Biochemist: The target is thiol reductase thioredoxin from Nocardia arthritidis, and the binder is an antibody Fv.

Target sequence: MSDLCPVRRWQPDRGWETDMALKSVTNQSFDFDVLASDMPVAVHFYADWSEPCTRIGPILEAIARDYGDQLGVVRLNIDQNPATAKKYGVVDVPTINVYRGGEVVKTIVGAKPKAAIERELSPFIDLP

Starting Fv: VH: EVQLQQSGAELVRPGASVKLSCTASGFSINTAYTHWVKQRPEQGLEWIGRIFPKLGITEYDPSFQGKATITADTSSNTAYLELSSLTSEDTAVYYCTRGSDFYYWLMSYWGQGTSVTVSS VL: DIQMTQSPASLSASVGETVTITCRASGNIGKVLAWYQQKQGKSPQLLVYNANKLADGVPSRFSGSGSGTQYSLKINSLQPEDFGSYYCQHGVQYGVYTFGGGTKLEVK

Computed backbone of the complex, before any changes:
């Protein structure tokens, strides 16, 4: 069962893949980086103990690369930033909240396929 | 309907100060950016700064630091631009503007402008 | 800061002609670009956003294009109400060069 996640195998000389290059936000930076952003921001609430087999990180990194000029994409570690996680009622990881105007305008709970994530986020990105 | 109603024209002397107002209807200024833009006679548009009152954020272009002060009164739903130590270079039309619901950078709504004339 | 260079500064054209105005950014701004129209004595009005999307109520004779660092506004079959000034604007890092220098479109 553990080898059902081949893309995250430990490599002795390089470690894990770096698909988790999303900007991290904290309790202190949330207002400026998320709520005051010039565009809607998708926040990936995560924890280090959550199994990487969800593939949410790489999906959101691809969205950030392709549509970062329409939708901001950041991540927040819920164990390191419990005040923000509590404020928005985030108890399950992964959770994606999209913020606009100081409000949560979309919530995606749990691991979902890339196409489902993109469909849920389609109101915020200009798909061809 | 989103509307921005600006105060009337000002004729002022060099060295004085002036405070312009921008009253919003159809939305709350508290949870949006309000921008101020300068346009000198027969010239282009210059961004001055913006305010997000709920978060206490005020930002200025460096060339307007010390010249411009942007404030807001959320109880009257009004943003203000104060210009100090006026010179002839401050003679311009001043606009307030608001971003769209999705894109605060996108100036979707404009006030009618306030003309400021600095004259001896 | 990202600088916008708009050209031409002025343009003369006749009703019925097609004109193109360009803006260049000193860095990649993606689709974070808008165009505004300002008629003589009036406030600017949003014309195009996200580089190629028409604002509500804007006639289809207007079109925006471009990405990265080069952008164009095209006006097909000019109408008398199209004369005035046009400005591009980026929404990446506000400052002195947030707006292009403008293009004054005058009747020939």
């Amino acid at each position: 069962m553990s080898d059902l996640c081949p893309v995250r195998r430990w490599q002795p000389d390089r470690g894990w893949e770096t698909d988790m290059a999303l900007k991290s936000v904290t309790n202190q930076s949330f207002d400026f980086d998320v709520l005051a952003s010039d565009m809607p921001v998708a926040v990936h609430f995560y924890a280090d103990w959550s199994e990487p087999c969800t593939r949410i990180g790489p999906i959101l990194e691809a969205i950030a690369r392709d549509y970062g000029d329409q939708l901001g994409v950041v991540r927040l570690n819920i164990d390191q930033n419990p005040a923000t996680a509590k404020k928005y009622g985030v108890v399950d990881v992964p959770t994606i909240n999209v913020y606009r105007g100081g409000e949560v305008v979309k919530t995606i709970v749990g691991a979902k396929p890339k196409a489902a994530i993109e469909r849920e986020l389609s109101p915020f990105i200009d798909l061809p | 309907e989103v509307q921005l109603q600006q105060s009337g024209a000002e004729l002022v002397r060099p060295g004085a100060s002036v405070k312009l107002s921008c009253t919003a209807s159809g939305f709350s200024i508290n949870t949006a950016y309000t921008h101020w833009v300068k346009q000198r006679p027969e010239q282009g548009l210059e961004w001055i700064g913006r305010i997000f009152p709920k978060l206490g954020i005020t930002e200025y272009d460096p060339s307007f630091q010390g010249k411009a002060t942007i404030t807001a009164d959320t109880s009257s739903n009004t943003a203000y631009l104060e210009l100090s130590s006026l010179t002839s270079e401050d003679t311009a039309v001043y606009y307030c503007t608001r971003g769209s619901d999705f894109y605060y950078w996108l100036m979707s709504y404009w006030g009618q402008g306030t003309s400021v004339t600095v004259s001896s | 800061d990202i600088q916008m260079t708009q050209s031409p500064a002025s343009l003369s054209a006749s009703v019925g002609e097609t004109v193109t105005i360009t803006c260049r950014a000193s860095g990649n701004i993606g689709k974070v670009l808008a165009w505004y129209q300002q008629k003589q004595g009036k406030s600017p009005q949003l014309l195009v956003y996200n580089a190629n999307k028409l604002a509500d109520g804007v006639p289809s004779r207007f079109s925006g294009s471009g990405s990265g660092t080069q952008y164009s506004l095209k006006i097909n079959s000019l109408q008398p109400e199209d004369f005035g000034s046009y400005y591009c604007q980026h929404g990446v890092q506000y400052g002195v060069y947030t707006f292009g220098g403008g293009t004054k479109l005058e009747v020939k």

Where is the site?

Structural biologist: It spans target residues D31 to P40, D69 and Q70, the region around R100, and the C-terminal F124 to P128. Numbering runs sequentially along each chain, not by an antibody scheme. All structures and binding effects here are computed rather than measured, and may be mistaken.

Biochemist: Each design builds on the best so far, the incumbent. Should we expect VH F52N with VL K31A to improve it?

Structural biologist: No, expect a steep decline. VH F52 only grazes target L35, while VL K31 makes a salt bridge with target D126 and a backbone hydrogen bond to D69. Alanine cannot keep that bridge, which may matter, but the variant has no reliable pose to inspect.

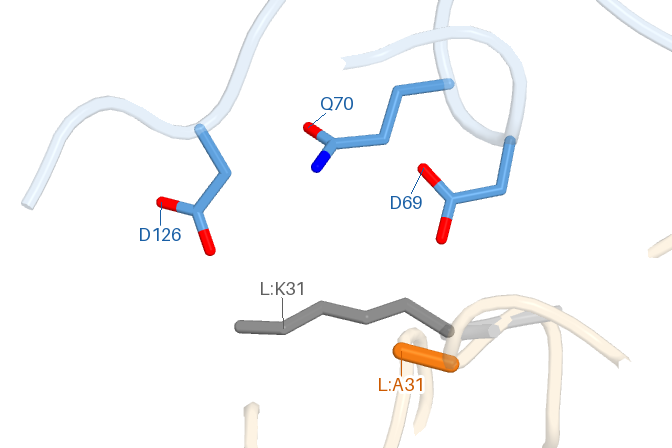
VL K31A on the incumbent's pose, with the old side chain gray, the new one orange, and target D69, Q70 and D126 blue. Each close-up shows one of several predicted models, with close polar atoms joined by dashes; a bond that most other predictions lack is treated as absent in the text.

Biochemist: Is VH L55M with VL V32N better, worse or equivalent?

Structural biologist: Far worse, by prediction. VH L55 rests against target D31, L35 and A36, and VL V32 against target D69. Flexible methionine and polar asparagine may fit less snugly, though the new contacts are uncertain.

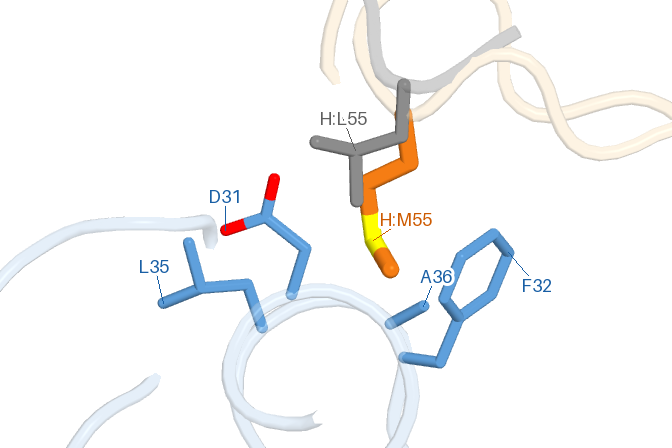
VH L55M, overlaid beside target D31, L35 and A36.

Biochemist: Does VH Y33N/Y103H damage binding?

Structural biologist: It does; predicted binding suffers badly. VH Y33 hydrogen-bonds to the backbone of target A36, and VH Y103 lies against target M39, P40 and Q70. The shorter replacements may not reach, and no convincing pose emerges.

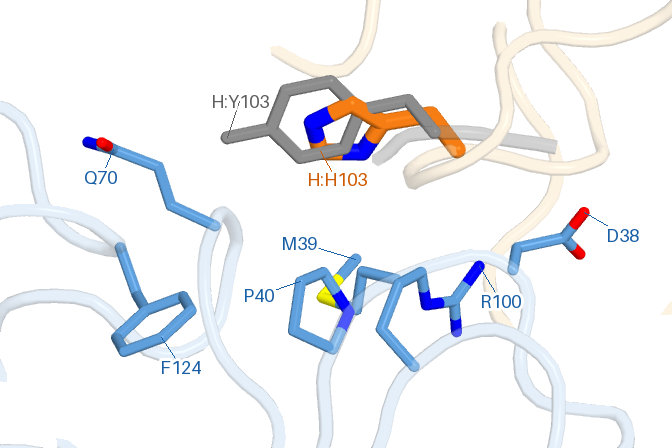
VH Y103H, overlaid beside target M39, P40 and Q70.

Biochemist: What's VH D101Y with VL I29V likely to do to binding?

Structural biologist: Likely enhance it, by a large predicted margin. In CDR-H3, VH D101 hardly reaches target R100, whereas tyrosine hydrogen-bonds to its backbone and packs against R100 and G101. VH Y104 also gains contact with target S37. VL position 29 has no lasting target contact either way, so the tyrosine is the plausible contributor, although the swaps aren't separated. Both enter the new incumbent.

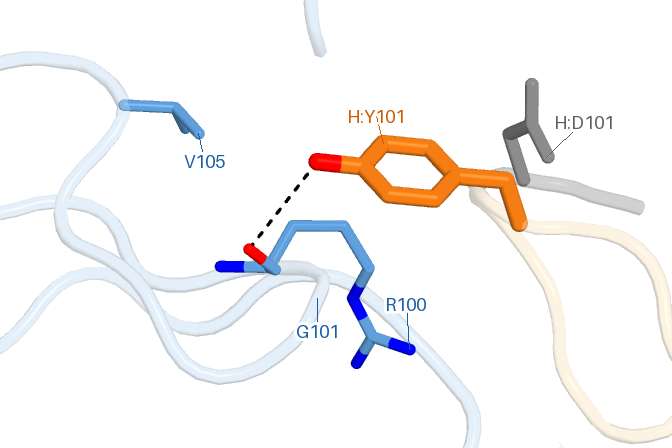
VH D101Y beside target R100, G101 and V105.

Biochemist: Is VH Y104L with VL Y94S stronger or weaker than that incumbent?

Structural biologist: Much weaker in the prediction, with no dependable pose. VH Y104 covers target A36, S37, D38 and R100, hydrogen-bonding to R100 and, backbone to backbone, to D38. VL Y94 meets target F32. Removing both rings probably sacrifices broad packing.

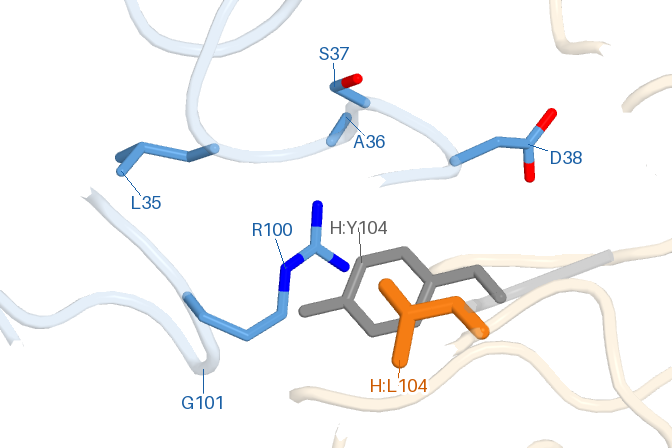
VH Y104L, overlaid beside target A36, S37, D38 and R100.

Biochemist: Could VH Y103H with VL G91S cost some grip?

Structural biologist: Yes, the modelled grip loosens sharply, leaving the placement uncertain. VH Y103 sits against target M39 and P40, while VL G91 skims target D38. Histidine offers less hydrophobic surface and has now appeared in two poor designs, but always with another swap.

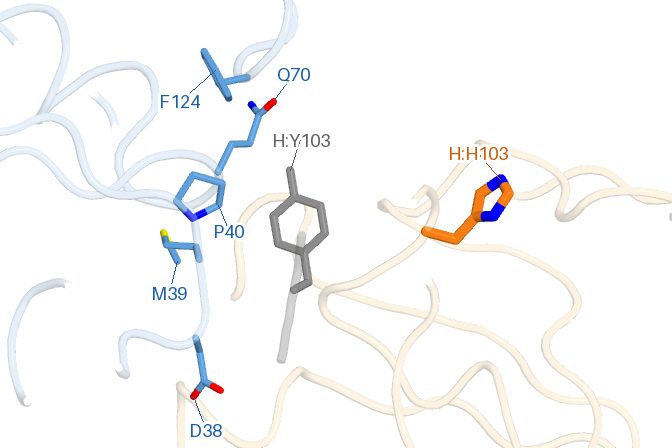
VH Y103H, overlaid beside target D38, M39 and P40.

Biochemist: Should we expect improvement from VH Y101E with VL V32L?

Structural biologist: No, expect a large drop. Glutamate might seem to suit target R100, but it removes the ring lying against R100 and G101. Leucine may also crowd target D69, where VL V32 rests. Without a trustworthy pose, both explanations are tentative.

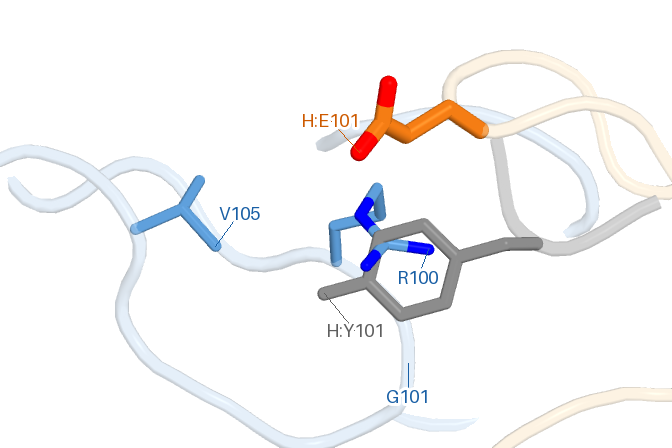
VH Y101E beside target R100, G101 and V105.

Biochemist: How would you rate VH L55E with VL Y97V?

Structural biologist: A far worse binder, as computed, with no settled pose. Glutamate brings negative charge to where leucine meets target D31, L35 and A36, possibly repelling D31. Valine cannot supply the hydrogen bond from VL Y97 to target D38, and offers less packing there.

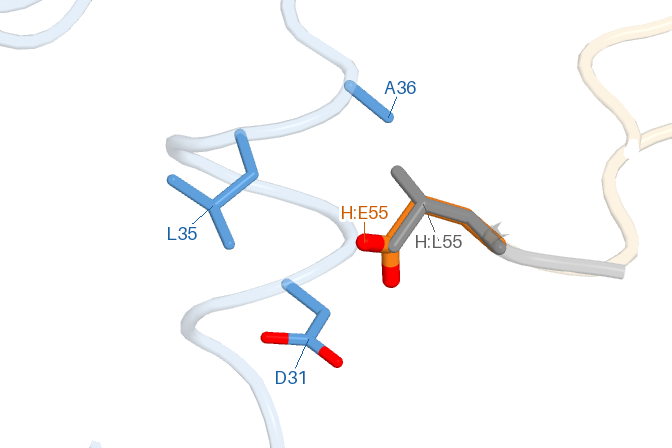
VH L55E, overlaid beside target D31, L35 and A36.

Biochemist: Does VH F102L with VL G91N harm binding?

Structural biologist: It does, severely, in the model. VH F102 packs against target P40 and F124; leucine loses both contacts, making just a backbone hydrogen bond to target R100. VL position 91 loses its faint touch on target D38. The pose shifts, and VH Y101 gives up its bond to target R100's backbone and its contact with G101. Either swap could cause that movement.

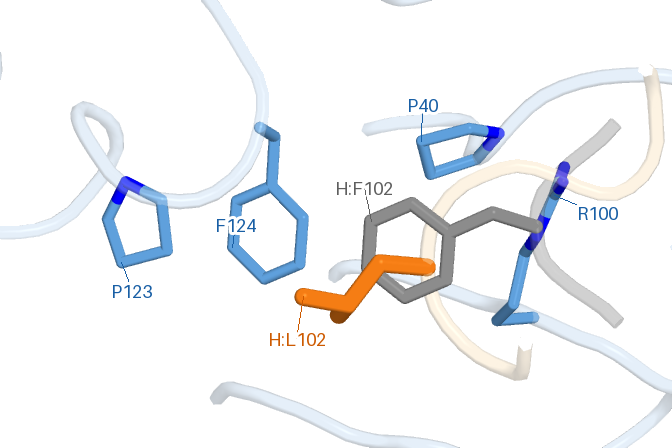
VH F102L beside target P40, R100 and F124.

Biochemist: What's the likely effect of VH Y101W with VL K31Y?

Structural biologist: Greatly diminished binding is predicted. VH W101 still lies against target R100 and G101 but lacks tyrosine's hydrogen bond to the R100 backbone. VL Y31 keeps the contacts with target D69, yet loses Q70 and the D126 salt bridge. Aromatic bulk apparently doesn't compensate for those polar interactions.

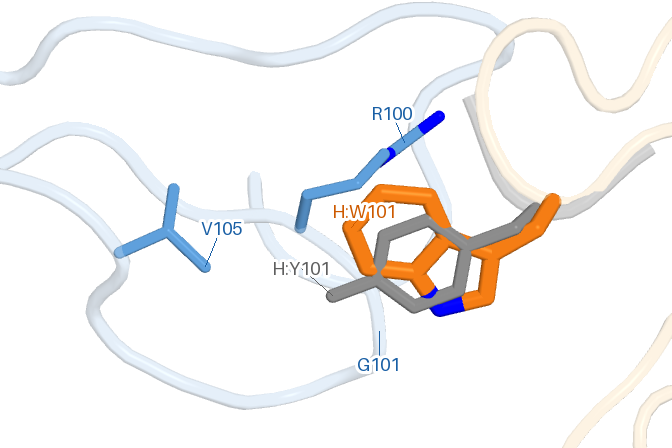
VH Y101W beside target R100, G101 and V105.

Biochemist: Which describes VH E59Q/F102W, stronger or weaker?

Structural biologist: Stronger, by prediction. VH W102 keeps phenylalanine's contacts with target P40 and F124 and adds packing against R100 and L127. VH position 59 only brushes target F32, before and after. The larger ring probably covers this mostly hydrophobic patch better, though removing glutamate's charge could also help near an acidic site. Both swaps join the incumbent.

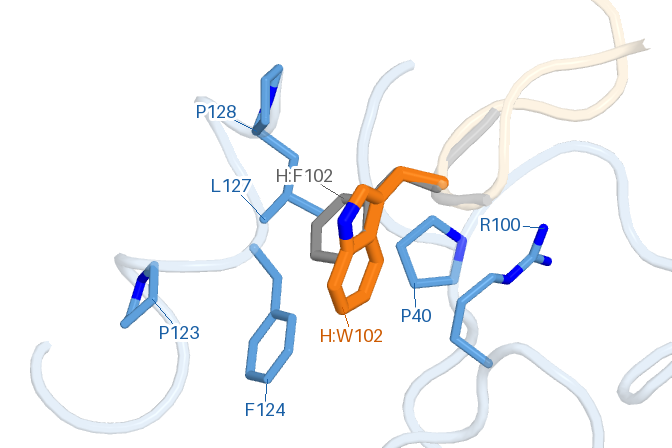
VH F102W beside target P40, R100, F124 and L127.

Biochemist: Could VH W102D with VL Y94K loosen the hold?

Structural biologist: Yes, the predicted hold is far looser, and the new contacts are unclear. Charged groups replace the VH ring against target P40, R100, F124 and L127 and the VL ring against target F32. Burying charges on such largely nonpolar surfaces is probably costly.

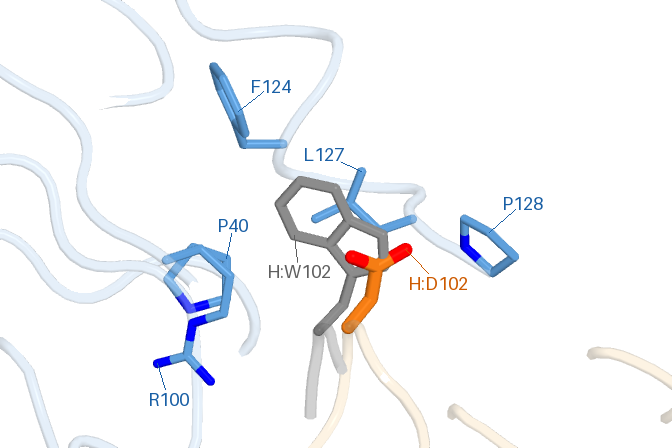
VH W102D, overlaid beside target P40, R100, F124 and L127.

Biochemist: Would VH I57Q/Q59M improve the binder?

Structural biologist: No, expect a major decline. In CDR-H2, VH I57 leans on target F32, which VH Q59 scarcely reaches. Polar glutamine may suit that ring less than isoleucine does, but no credible pose shows what either replacement does.

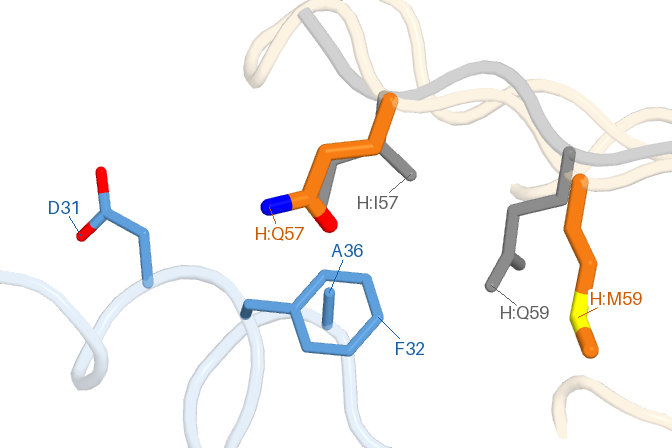
VH I57Q/Q59M, overlaid beside target D31, F32 and A36.

Biochemist: Evaluate VH Y101N with VL Y94I: better, worse or equivalent?

Structural biologist: Much worse, as modelled, and it can't be placed reliably. Asparagine is probably too short to reproduce VH Y101's packing and side-chain hydrogen bond at target R100. Isoleucine stays hydrophobic but lacks the flat ring that VL Y94 offers target F32.

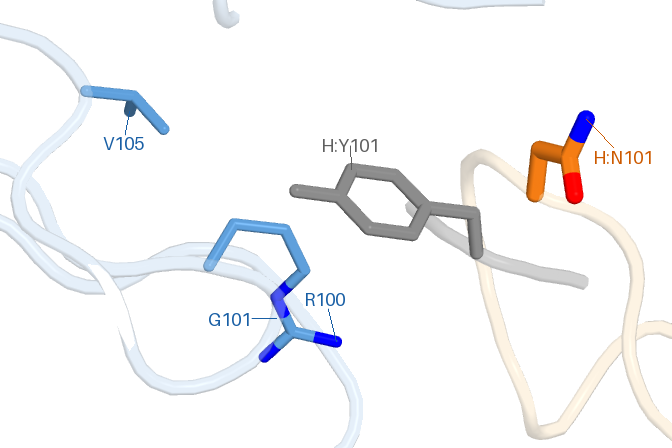
VH Y101N, overlaid beside target R100, G101 and V105.

Biochemist: Is VH R50Y/Y104H damaging to binding?

Structural biologist: It is; computed binding suffers greatly. Tyrosine cannot preserve VH R50's salt bridge with target D38, and histidine may cover target A36, S37, D38 and R100 less fully than VH Y104. Both swaps plausibly disturb the contacts around D38, although the resulting pose is unresolved.

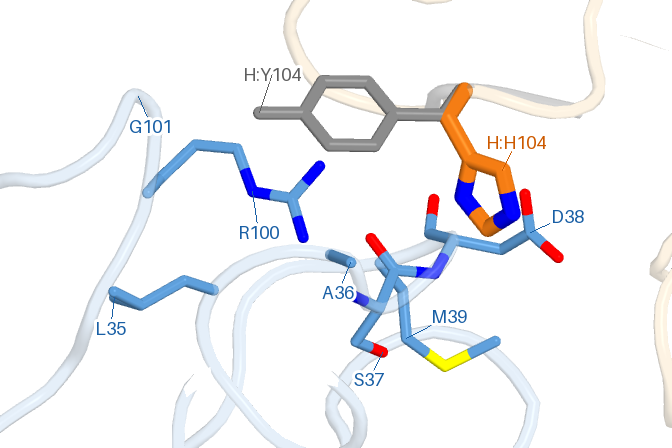
VH Y104H, overlaid beside target A36, S37, D38 and R100.

Biochemist: Which design is best overall?

Structural biologist: The one carrying VH E59Q/D101Y/F102W and VL I29V. It is predicted to be far better than the start, with a confidently modelled interface.

Its sequence: VH: EVQLQQSGAELVRPGASVKLSCTASGFSINTAYTHWVKQRPEQGLEWIGRIFPKLGITQYDPSFQGKATITADTSSNTAYLELSSLTSEDTAVYYCTRGSYWYYWLMSYWGQGTSVTVSS VL: DIQMTQSPASLSASVGETVTITCRASGNVGKVLAWYQQKQGKSPQLLVYNANKLADGVPSRFSGSGSGTQYSLKINSLQPEDFGSYYCQHGVQYGVYTFGGGTKLEVK

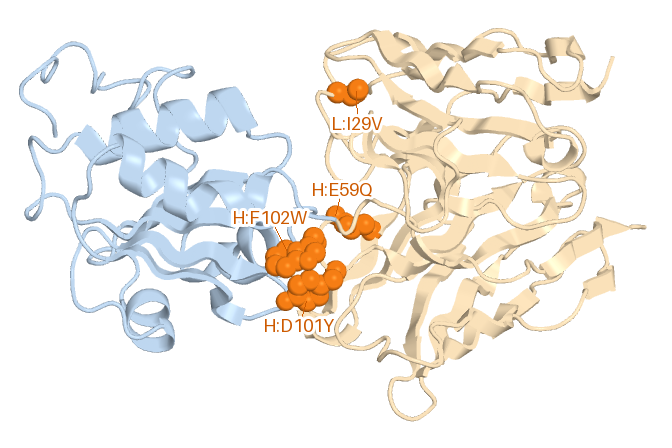
The whole final complex, with the target pale blue, the binder pale orange, and side chains that differ from the start as orange spheres.

Biochemist: So what does this target want from a binder?

Structural biologist: The predictions favor an aromatic CDR-H3. That means tyrosine at VH 101 to pack and hydrogen-bond at target R100, tryptophan at VH 102 to span target P40, F124 and L127, and tyrosines at VH 103 and 104 along target A36 to P40. They also favor surrounding target D38 with a positive charge from VH R50 and hydrogen bonds from VL Y97 and the backbones of VH Y104 and W105.

Around that core, hydrophobic VH L55, VH I57 and VL Y94 cover the target's helical patch around F32 and L35, and VH Y33 bonds to target A36. VL K31 and V32 meet target D69, while VL K53 pairs with target D126.

Since the swaps come in pairs, individual preferences remain inferences. Still, the predictions argue against shrinking the interface rings, putting charged or polar groups on the hydrophobic patches, or trading hydrogen bonds and salt bridges for bulk.